Researcher: The target is a hemerythrin HHE cation binding domain-containing protein from Micromonospora.

Target sequence: MVTHPIQQPTTVLRRALAAPGPGWREQLIVQLGPVRRGFTEHVRVTEGPSGRYAAVLRTAPRLHRGVHLLVGEHTAIVGALAALQHAAGLASVSAEELREQTGNLLRALDRHRRRGADLLWEAYQADLGGED

Starting binder: PSEYYTEEDRKKEKEFNKKSNKEVEKRIKEEMKKYPKDLGPEKHFTTYMEILLRIMFEKIKNAKSPEERLLNIRFFYLKLEDLF

Predicted starting complex, target first:
Amino acid sequence: MVTHPIQQPTTVLRRALAAPGPGWREQLIVQLGPVRRGFTEHVRVTEGPSGRYAAVLRTAPRLHRGVHLLVGEHTAIVGALAALQHAAGLASVSAEELREQTGNLLRALDRHRRRGADLLWEAYQADLGGED
Amino acid sequence: PSEYYTEEDRKKEKEFNKKSNKEVEKRIKEEMKKYPKDLGPEKHFTTYMEILLRIMFEKIKNAKSPEERLLNIRFFYLKLEDLF
């Protein structure tokens, strides 16, 4: 289950964004490892051999475009996580800039999760509107 | 929604989601017993999704009020977000 591996670290970061305090940079550095590992697992579970995207395309081949777009989002988010981790290690990058980048990343993760749910709904909807 | 979505509404929805998840997962587990244990990850996920959708469409269709129907729809969407 993808949500479990990254759910707690992103919750910690969301709370820190809402009420910033001393040690924000250090907390970001601590949580980025778990978030990156969790997202790597998400990519494996979805894109990997016999993964969830393959199951979706077997069920609903017409959704190939939607799956392709989700894969592109994987690439973008992996890159954003790497860039944020690099930036967090640079003294020249302010805490304010790191908070802004973290917020953008969290919004991208939320959007990705929502689009995945929309795709699942489209792939597996059956008699919702037809037989009632 | 925050103007019209009270703390009592949030608590009610949380309790509804907890109860619904327990019921739905129990039903999925029972139906999965009818299938071979060696389905493989793709067929296992597809079978899980088909059972989940059937259960959730049933619960939405048989909802006793517009409020219950909405709660079931919101629970289903949250369930999908957790799966993907």

Modeller: Every structure and outcome here is a computed prediction, not a measurement.

Researcher: The binder's E81, in helix 3, rests against target A117. If we swap E to D at position 81, does the binder hold on any differently?

Modeller: Yes, it is predicted to lose hold. No reliable bound arrangement emerges, so aspartate's shorter reach is only a possible cause. The starting design remains our reference, the best so far.

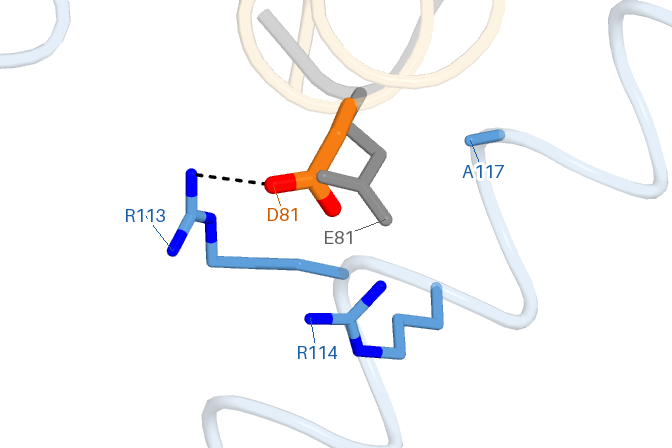
E to D at position 81 near target R113, R114 and A117, with the old side chain gray, the new orange and target residues blue. Throughout, dashed lines are the polar contacts of just the one model drawn; the description keeps to bonds found in a majority of the models.

Researcher: Binder F45, in helix 2, touches target R52 and L120. True or false: F to L at position 45 would outperform the reference.

Modeller: False, it is expected to underperform. Its placement is uncertain, but leucine may cover that surface less well than a broad ring.

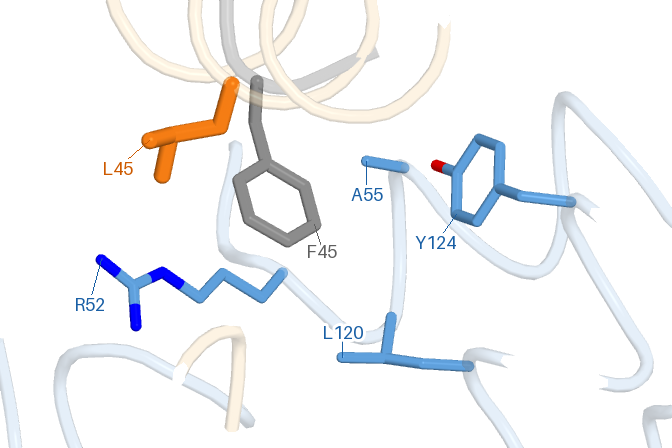
F to L at position 45, overlaid on the earlier pose, near target R52 and L120.

Researcher: Binder L53, also in helix 2, meets target Y124 and Q125. Is L to F at position 53 an upgrade?

Modeller: Yes, a large predicted upgrade, and the new reference. Phenylalanine keeps both contacts and adds target W121 and L128. Its larger ring probably fills this aromatic, nonpolar patch better. Elsewhere, binder D82 gains a salt bridge to target R113.

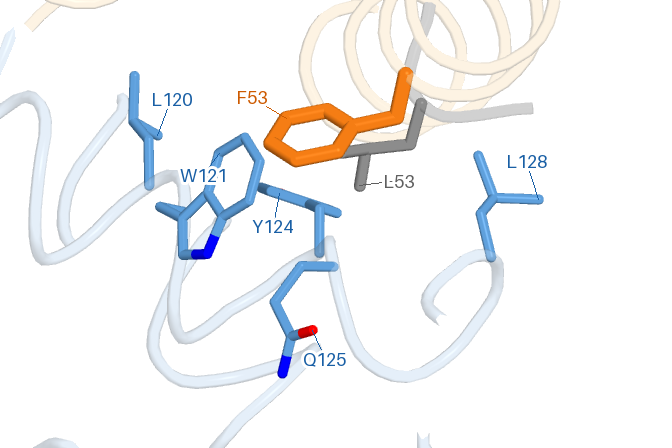
L to F at position 53 beside target W121, Y124, Q125 and L128.

Researcher: Binder E50, in helix 2, lies near target D127, another negative charge. How does E to W at position 50 fare?

Modeller: About equally in the prediction, so E50 stays. Tryptophan contacts target T59, Y124 and D127. Removing the repulsion and adding packing both look favorable, so the contacts don't explain the tie.

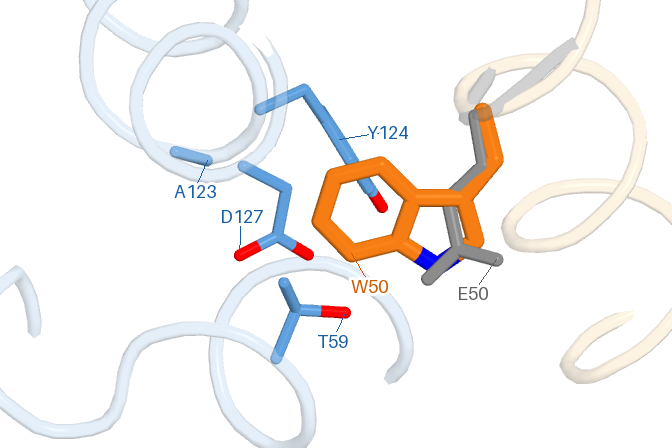
E to W at position 50 beside target T59, Y124 and D127.

Researcher: Binder E81 now touches target R113, R114 and A117. Is binding worse or better with E to W at position 81?

Modeller: Far worse, as modelled. Tryptophan keeps target R113 and A117 but loses R114. A bulky, rigid ring may suit this spot less than a long, flexible chain.

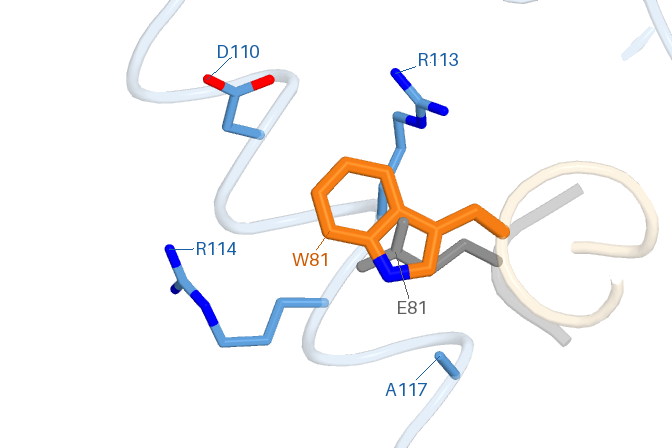
E to W at position 81 near target R113, R114 and A117.

Researcher: Binder N21, in helix 1, grazes target M1, while binder L80, in helix 3, sits against target A117 and L120. Does it bind better with N to D at position 21 and L to A at position 80?

Modeller: No, predicted binding is worse. D21 and A80 keep those contacts, but the binder shifts, and its E42 leaves target A54 and A55. The shift may be the cost, though neither replacement can be singled out.

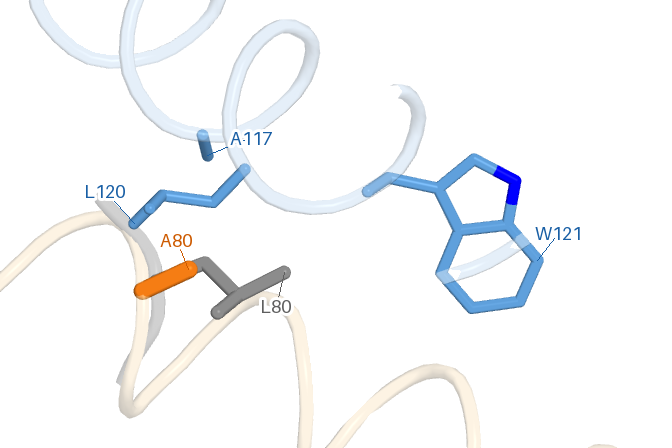
L to A at position 80 beside target A117, L120 and W121.

Researcher: Next come F to K at position 57, F to P at position 76 and F to L at position 84. Binder F57, in helix 2, touches target W121 and L128, and binder F76, in helix 3, also meets W121. The binder's terminal loop residue, F84, nestles among target R52, Y53, V56, L70, G116, L119 and L120. True or false: this mutant would outperform the reference.

Modeller: False, it is predicted to underperform badly, with no dependable placement. Proline may disrupt helix 3, since it cannot donate a backbone hydrogen bond, but its effect isn't isolated.

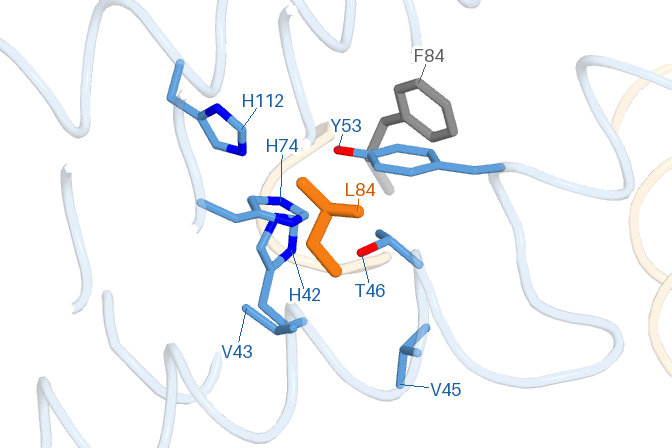
F to L at position 84, overlaid on the earlier pose, near target H42, T46 and Y53.

Researcher: Binder T46, in helix 2, touches target Y124. In helix 3, binder E81 meets target R113, R114 and A117, and binder L83 has a backbone hydrogen bond to target R52. Is combining T to Q at position 46, E to D at position 81 and L to F at position 83 an upgrade?

Modeller: No, a large predicted downgrade. Q46 hydrogen-bonds to target T59, and F83 lies against target R52 and L120. D81 forms a salt bridge with target R113 but loses R114 and A117. Aspartate also hurt alone, making it a plausible contributor.

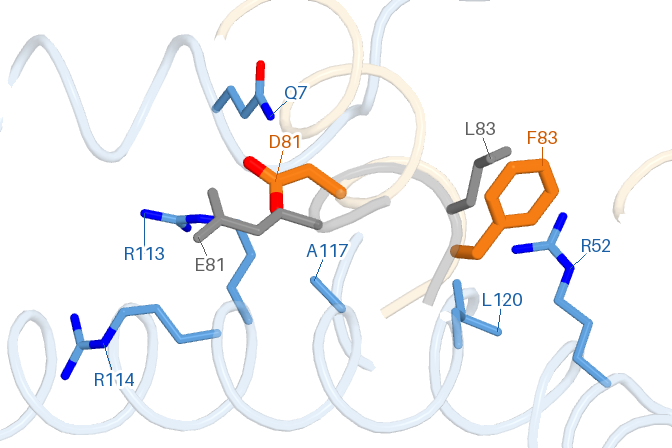
E to D at position 81 and L to F at position 83 near target R52, R113 and L120.

Researcher: Binder R54, in helix 2, skims target L128, and binder L80 contacts target A117 and L120. How does R to P at position 54 with L to E at position 80 fare?

Modeller: Far worse in the prediction, without a trustworthy bound structure. A proline within a helix and a charge facing nonpolar residues could each be responsible.

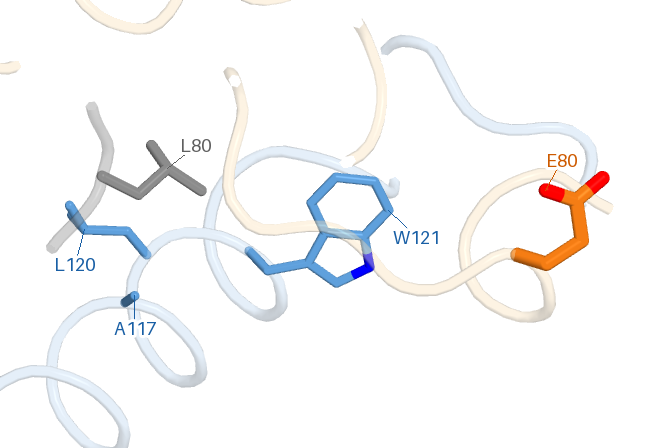
L to E at position 80, overlaid on the earlier pose, near target A117, L120 and W121.

Researcher: In helix 3, binder F76 touches target W121, and binder D82 pairs with target R113. Is binding worse or better with F to L at position 76 and D to N at position 82?

Modeller: Better, as computed, and both enter the reference. L76 still meets W121, while N82 trades the salt bridge for contact with target H4. Binder F84 gains target H42 and T46, so the tail may settle more favorably, though the replacements' contributions can't be separated.

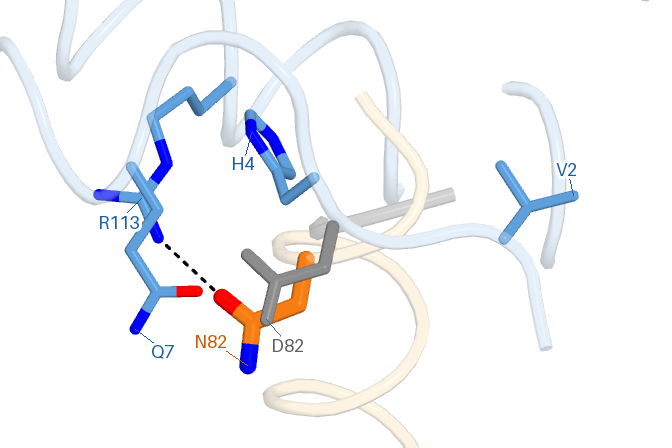
D to N at position 82 near target H4, Q7 and R113.

Researcher: Binder F57 now touches target Q125 and L128, and binder E81 meets target R113 and A117. Binder F84 contacts target H42, T46, Y53, G116 and L120, with backbone hydrogen bonds to H4 and H42. Does it bind better with F to N at position 57, E to M at position 81 and F to M at position 84?

Modeller: Yes, predicted binding improves, and all three carry forward. N57 keeps target L128, and M81 adds target R114. M84 retains both backbone bonds and packing against target Y53, G116 and L120. Flexible methionines may adapt well to these surfaces, but the gain belongs to the set.

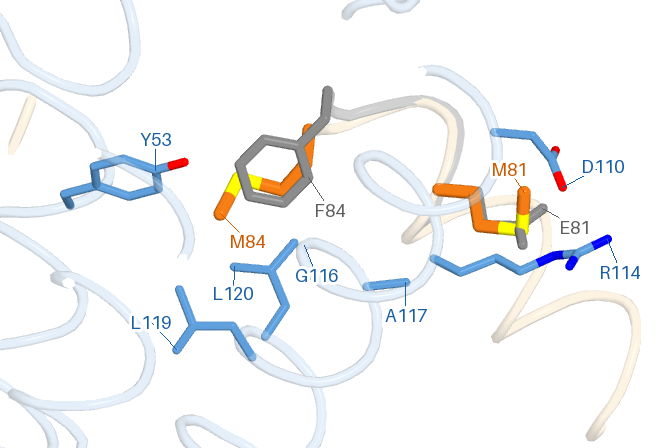
F to M at position 84 and E to M at position 81 near target Y53, R114, A117 and L120.

Researcher: Binder E25, in helix 1, grazes target M1, and binder F53 touches target W121, Y124 and Q125. Binder Y77, in helix 3, rests on target A117 and hydrogen-bonds to D118 and the R114 backbone. If we swap E to V at position 25, F to L at position 53 and Y to N at position 77, does the hold change?

Modeller: Yes, the modelled hold weakens greatly. V25 has no stable contact, L53 loses target Q125, and N77 only brushes target A117. Undoing the earlier gain at position 53 probably contributes.

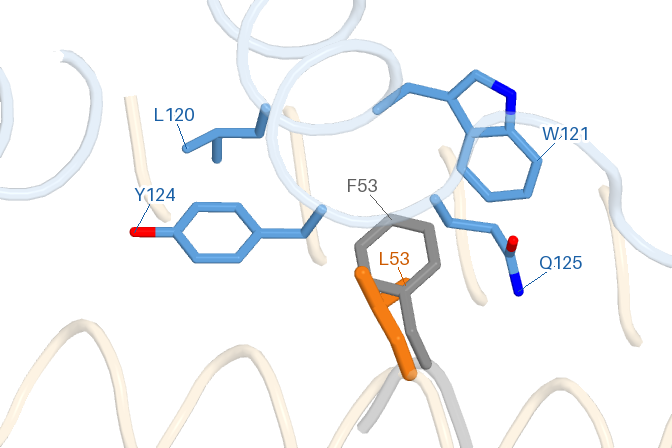
F to L at position 53 beside target W121, Y124 and Q125.

Researcher: Binder F53 has those same partners, N57 meets target L128, and binder L80 touches target A117, L120 and W121. True or false: F to A at position 53, N to A at position 57 and L to K at position 80 would together outperform the reference.

Modeller: False, they are expected to underperform. A53 contacts only target A126, and A57 meets target A126 and D127. K80 keeps leucine's partners and hydrogen-bonds to the target's Y124 backbone. Lost aromatic packing may outweigh that bond.

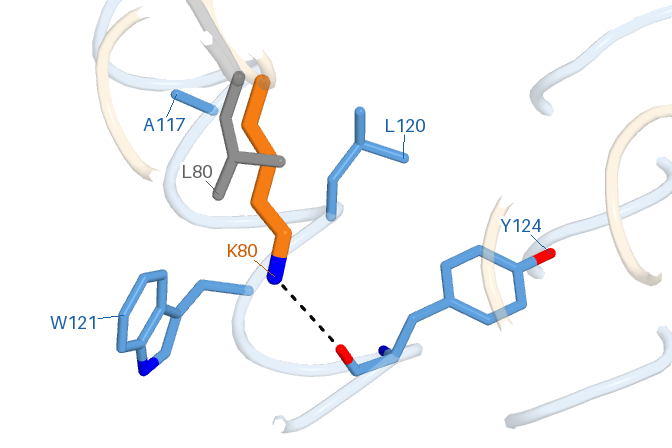
L to K at position 80 near target A117, L120, W121 and Y124.

Researcher: Binder L76 touches target W121, binder L80 covers target A117, L120 and W121, and binder L83 has its backbone bond to target R52. Is combining L to F at position 76, L to D at position 80 and L to I at position 83 an upgrade?

Modeller: No, a steep predicted downgrade, and the binder docks differently. F76 has no consistent partner, D80 hydrogen-bonds to target H42, and I83 skims target Q8 and P9. The cost of burying aspartate may disfavor the original arrangement.

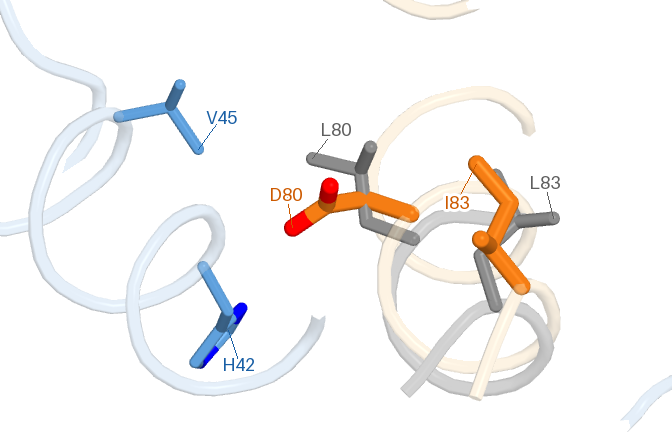
L to D at position 80 and L to I at position 83 near target H42 and V45, with the old binder overlaid on the new pose.

Researcher: Binder E25 grazes target M1, which binder Y48, in helix 2, also contacts. Binder Y77 engages target R114, A117 and D118. How does a mutant with E to R at position 25, Y to K at position 48 and Y to K at position 77 fare?

Modeller: About equally, by prediction, so the reference stands. R25 and K48 make no lasting contacts, and K77 just brushes target A117. Tyrosine's hydrogen bonds seem dispensable in this combination, though the contacts don't explain why.

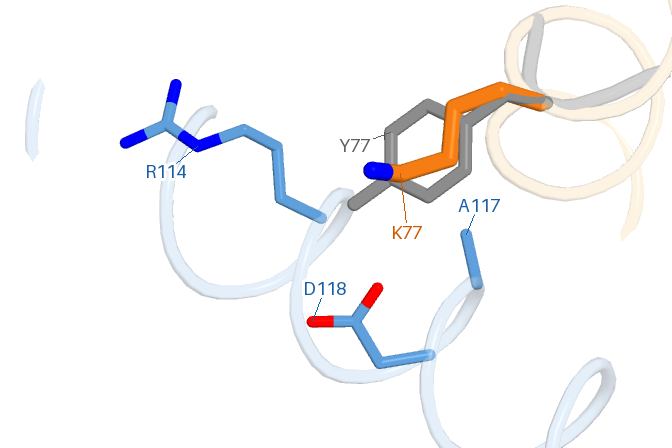
Y to K at position 77 near target R114, A117 and D118.

Researcher: Binder L80 still meets target A117, L120 and W121. Is binding worse or better with only L to A at position 80?

Modeller: Neither; predicted binding is about unchanged, and L80 stays. Alanine keeps target A117 and L120, while binder Y77 picks up target W121, perhaps compensating. The earlier loss involving alanine may therefore reflect its companion replacement or the different background.

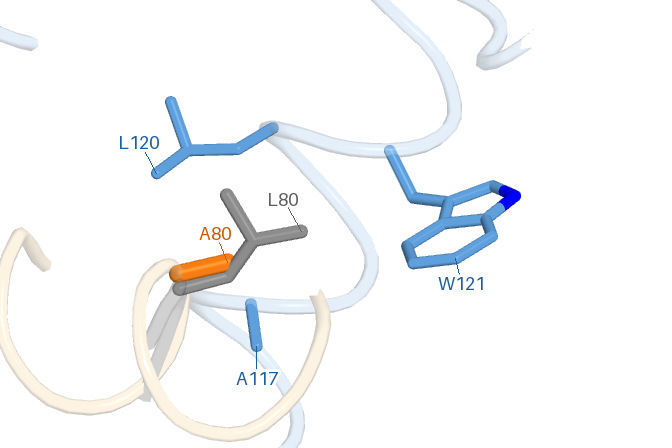
L to A at position 80 beside target A117, L120 and W121.

Researcher: Binder N57 touches target L128, and binder L83 has a backbone bond to target R52. Binder M84 contacts target Y53, G116 and L120, with backbone bonds to H4 and H42. Does it bind better with N to K at position 57, L to F at position 83 and M to L at position 84?

Modeller: Yes, better in the prediction, and this becomes the reference. K57 keeps target L128, and F83 adds target V2, H4 and L120. L84 adds packing against target R52, V56, L70 and L119, and its backbone bonds now reach H42, Y53 and H112. Fuller nonpolar packing around the tail probably helps. All three residues appeared in earlier losing mutants, so a poor combination doesn't condemn each member.

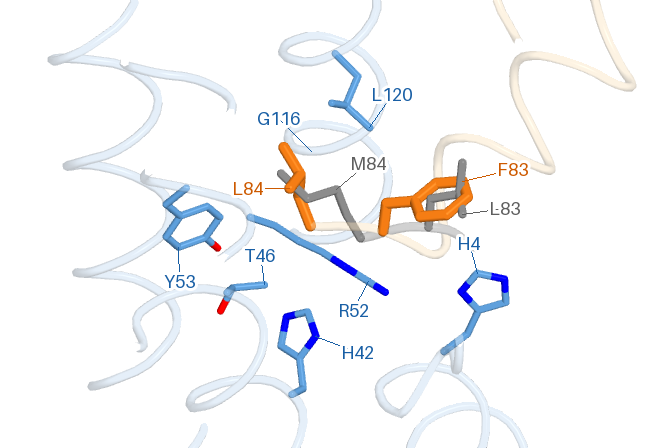
M to L at position 84 and L to F at position 83 near target H4, R52, Y53 and L120.

Researcher: Binder L84 occupies that pocket, and binder Y77 touches target A117 while hydrogen-bonding to R114 and D118. If we swap Y to F at position 77 and L to A at position 84, does the hold change?

Modeller: Yes, it is predicted to loosen. F77 touches target A117 and D118 without the hydrogen bonds. A84 contacts only target G116, plus a backbone bond to H4. Emptying the pocket seems the likelier cause, since another mutant tolerated losing Y77.

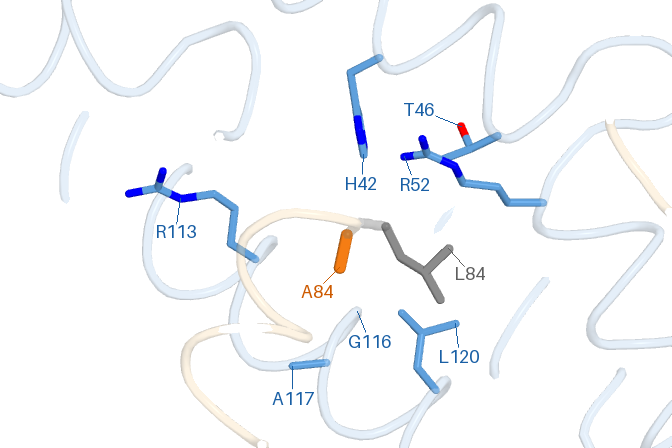
L to A at position 84 near target H42, R52, G116 and L120.

Researcher: Binder F53 now touches target W121, Y124 and L128, and binder F83 meets target V2, H4 and L120. True or false: F to M at position 53 with F to M at position 83 would outperform the reference.

Modeller: False, it is computed to underperform. M53 touches only target A126, and M83 retains just the backbone bond to target R52. Methionine apparently cannot replace a flat ring at one or both sites.

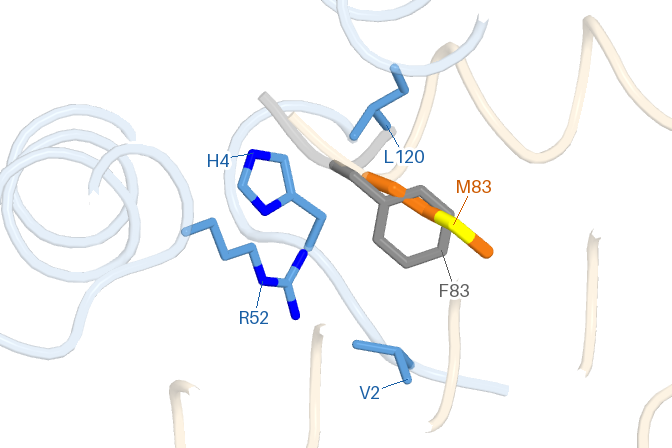
F to M at position 83 near target V2, H4, R52 and L120.

Researcher: Which design is best overall?

Modeller: The reference carrying F53, K57, L76, M81, N82, F83 and L84. It has a confidently modelled interface and is predicted to bind far better than the start.

Final binder: PSEYYTEEDRKKEKEFNKKSNKEVEKRIKEEMKKYPKDLGPEKHFTTYMEILFRIMKEKIKNAKSPEERLLNIRFLYLKLMNFL

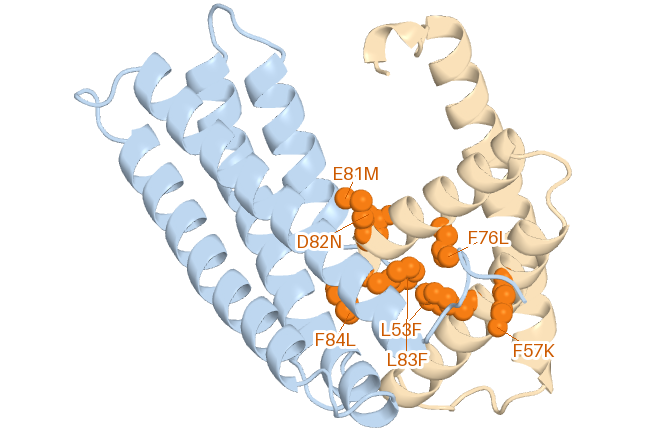
The whole final complex, with the target pale blue, the binder pale orange and side chains that differ from the start as orange spheres.

Researcher: What does this target want from a binder?

Modeller: The predictions favor nonpolar packing from helices 2 and 3 and the tail. The clearest preference is phenylalanine at binder position 53, against target W121, Y124 and L128. Keeping binder F45 against target R52 and L120 is also favored.

Combined replacements suggest leucine at position 84 for the pocket around target Y53 and L120, an aromatic ring at 83, neutral asparagine at 82, flexible methionine at 81 and leucine at 76. Binder position 57 accepts varied side chains, and position 80 can tolerate alanine.

The predictions disfavor aspartate or tryptophan at 81. With less certainty, because those replacements come in groups, they also argue against shrinking 84 to alanine, placing an acidic residue at 80, or putting proline within the contacting helices.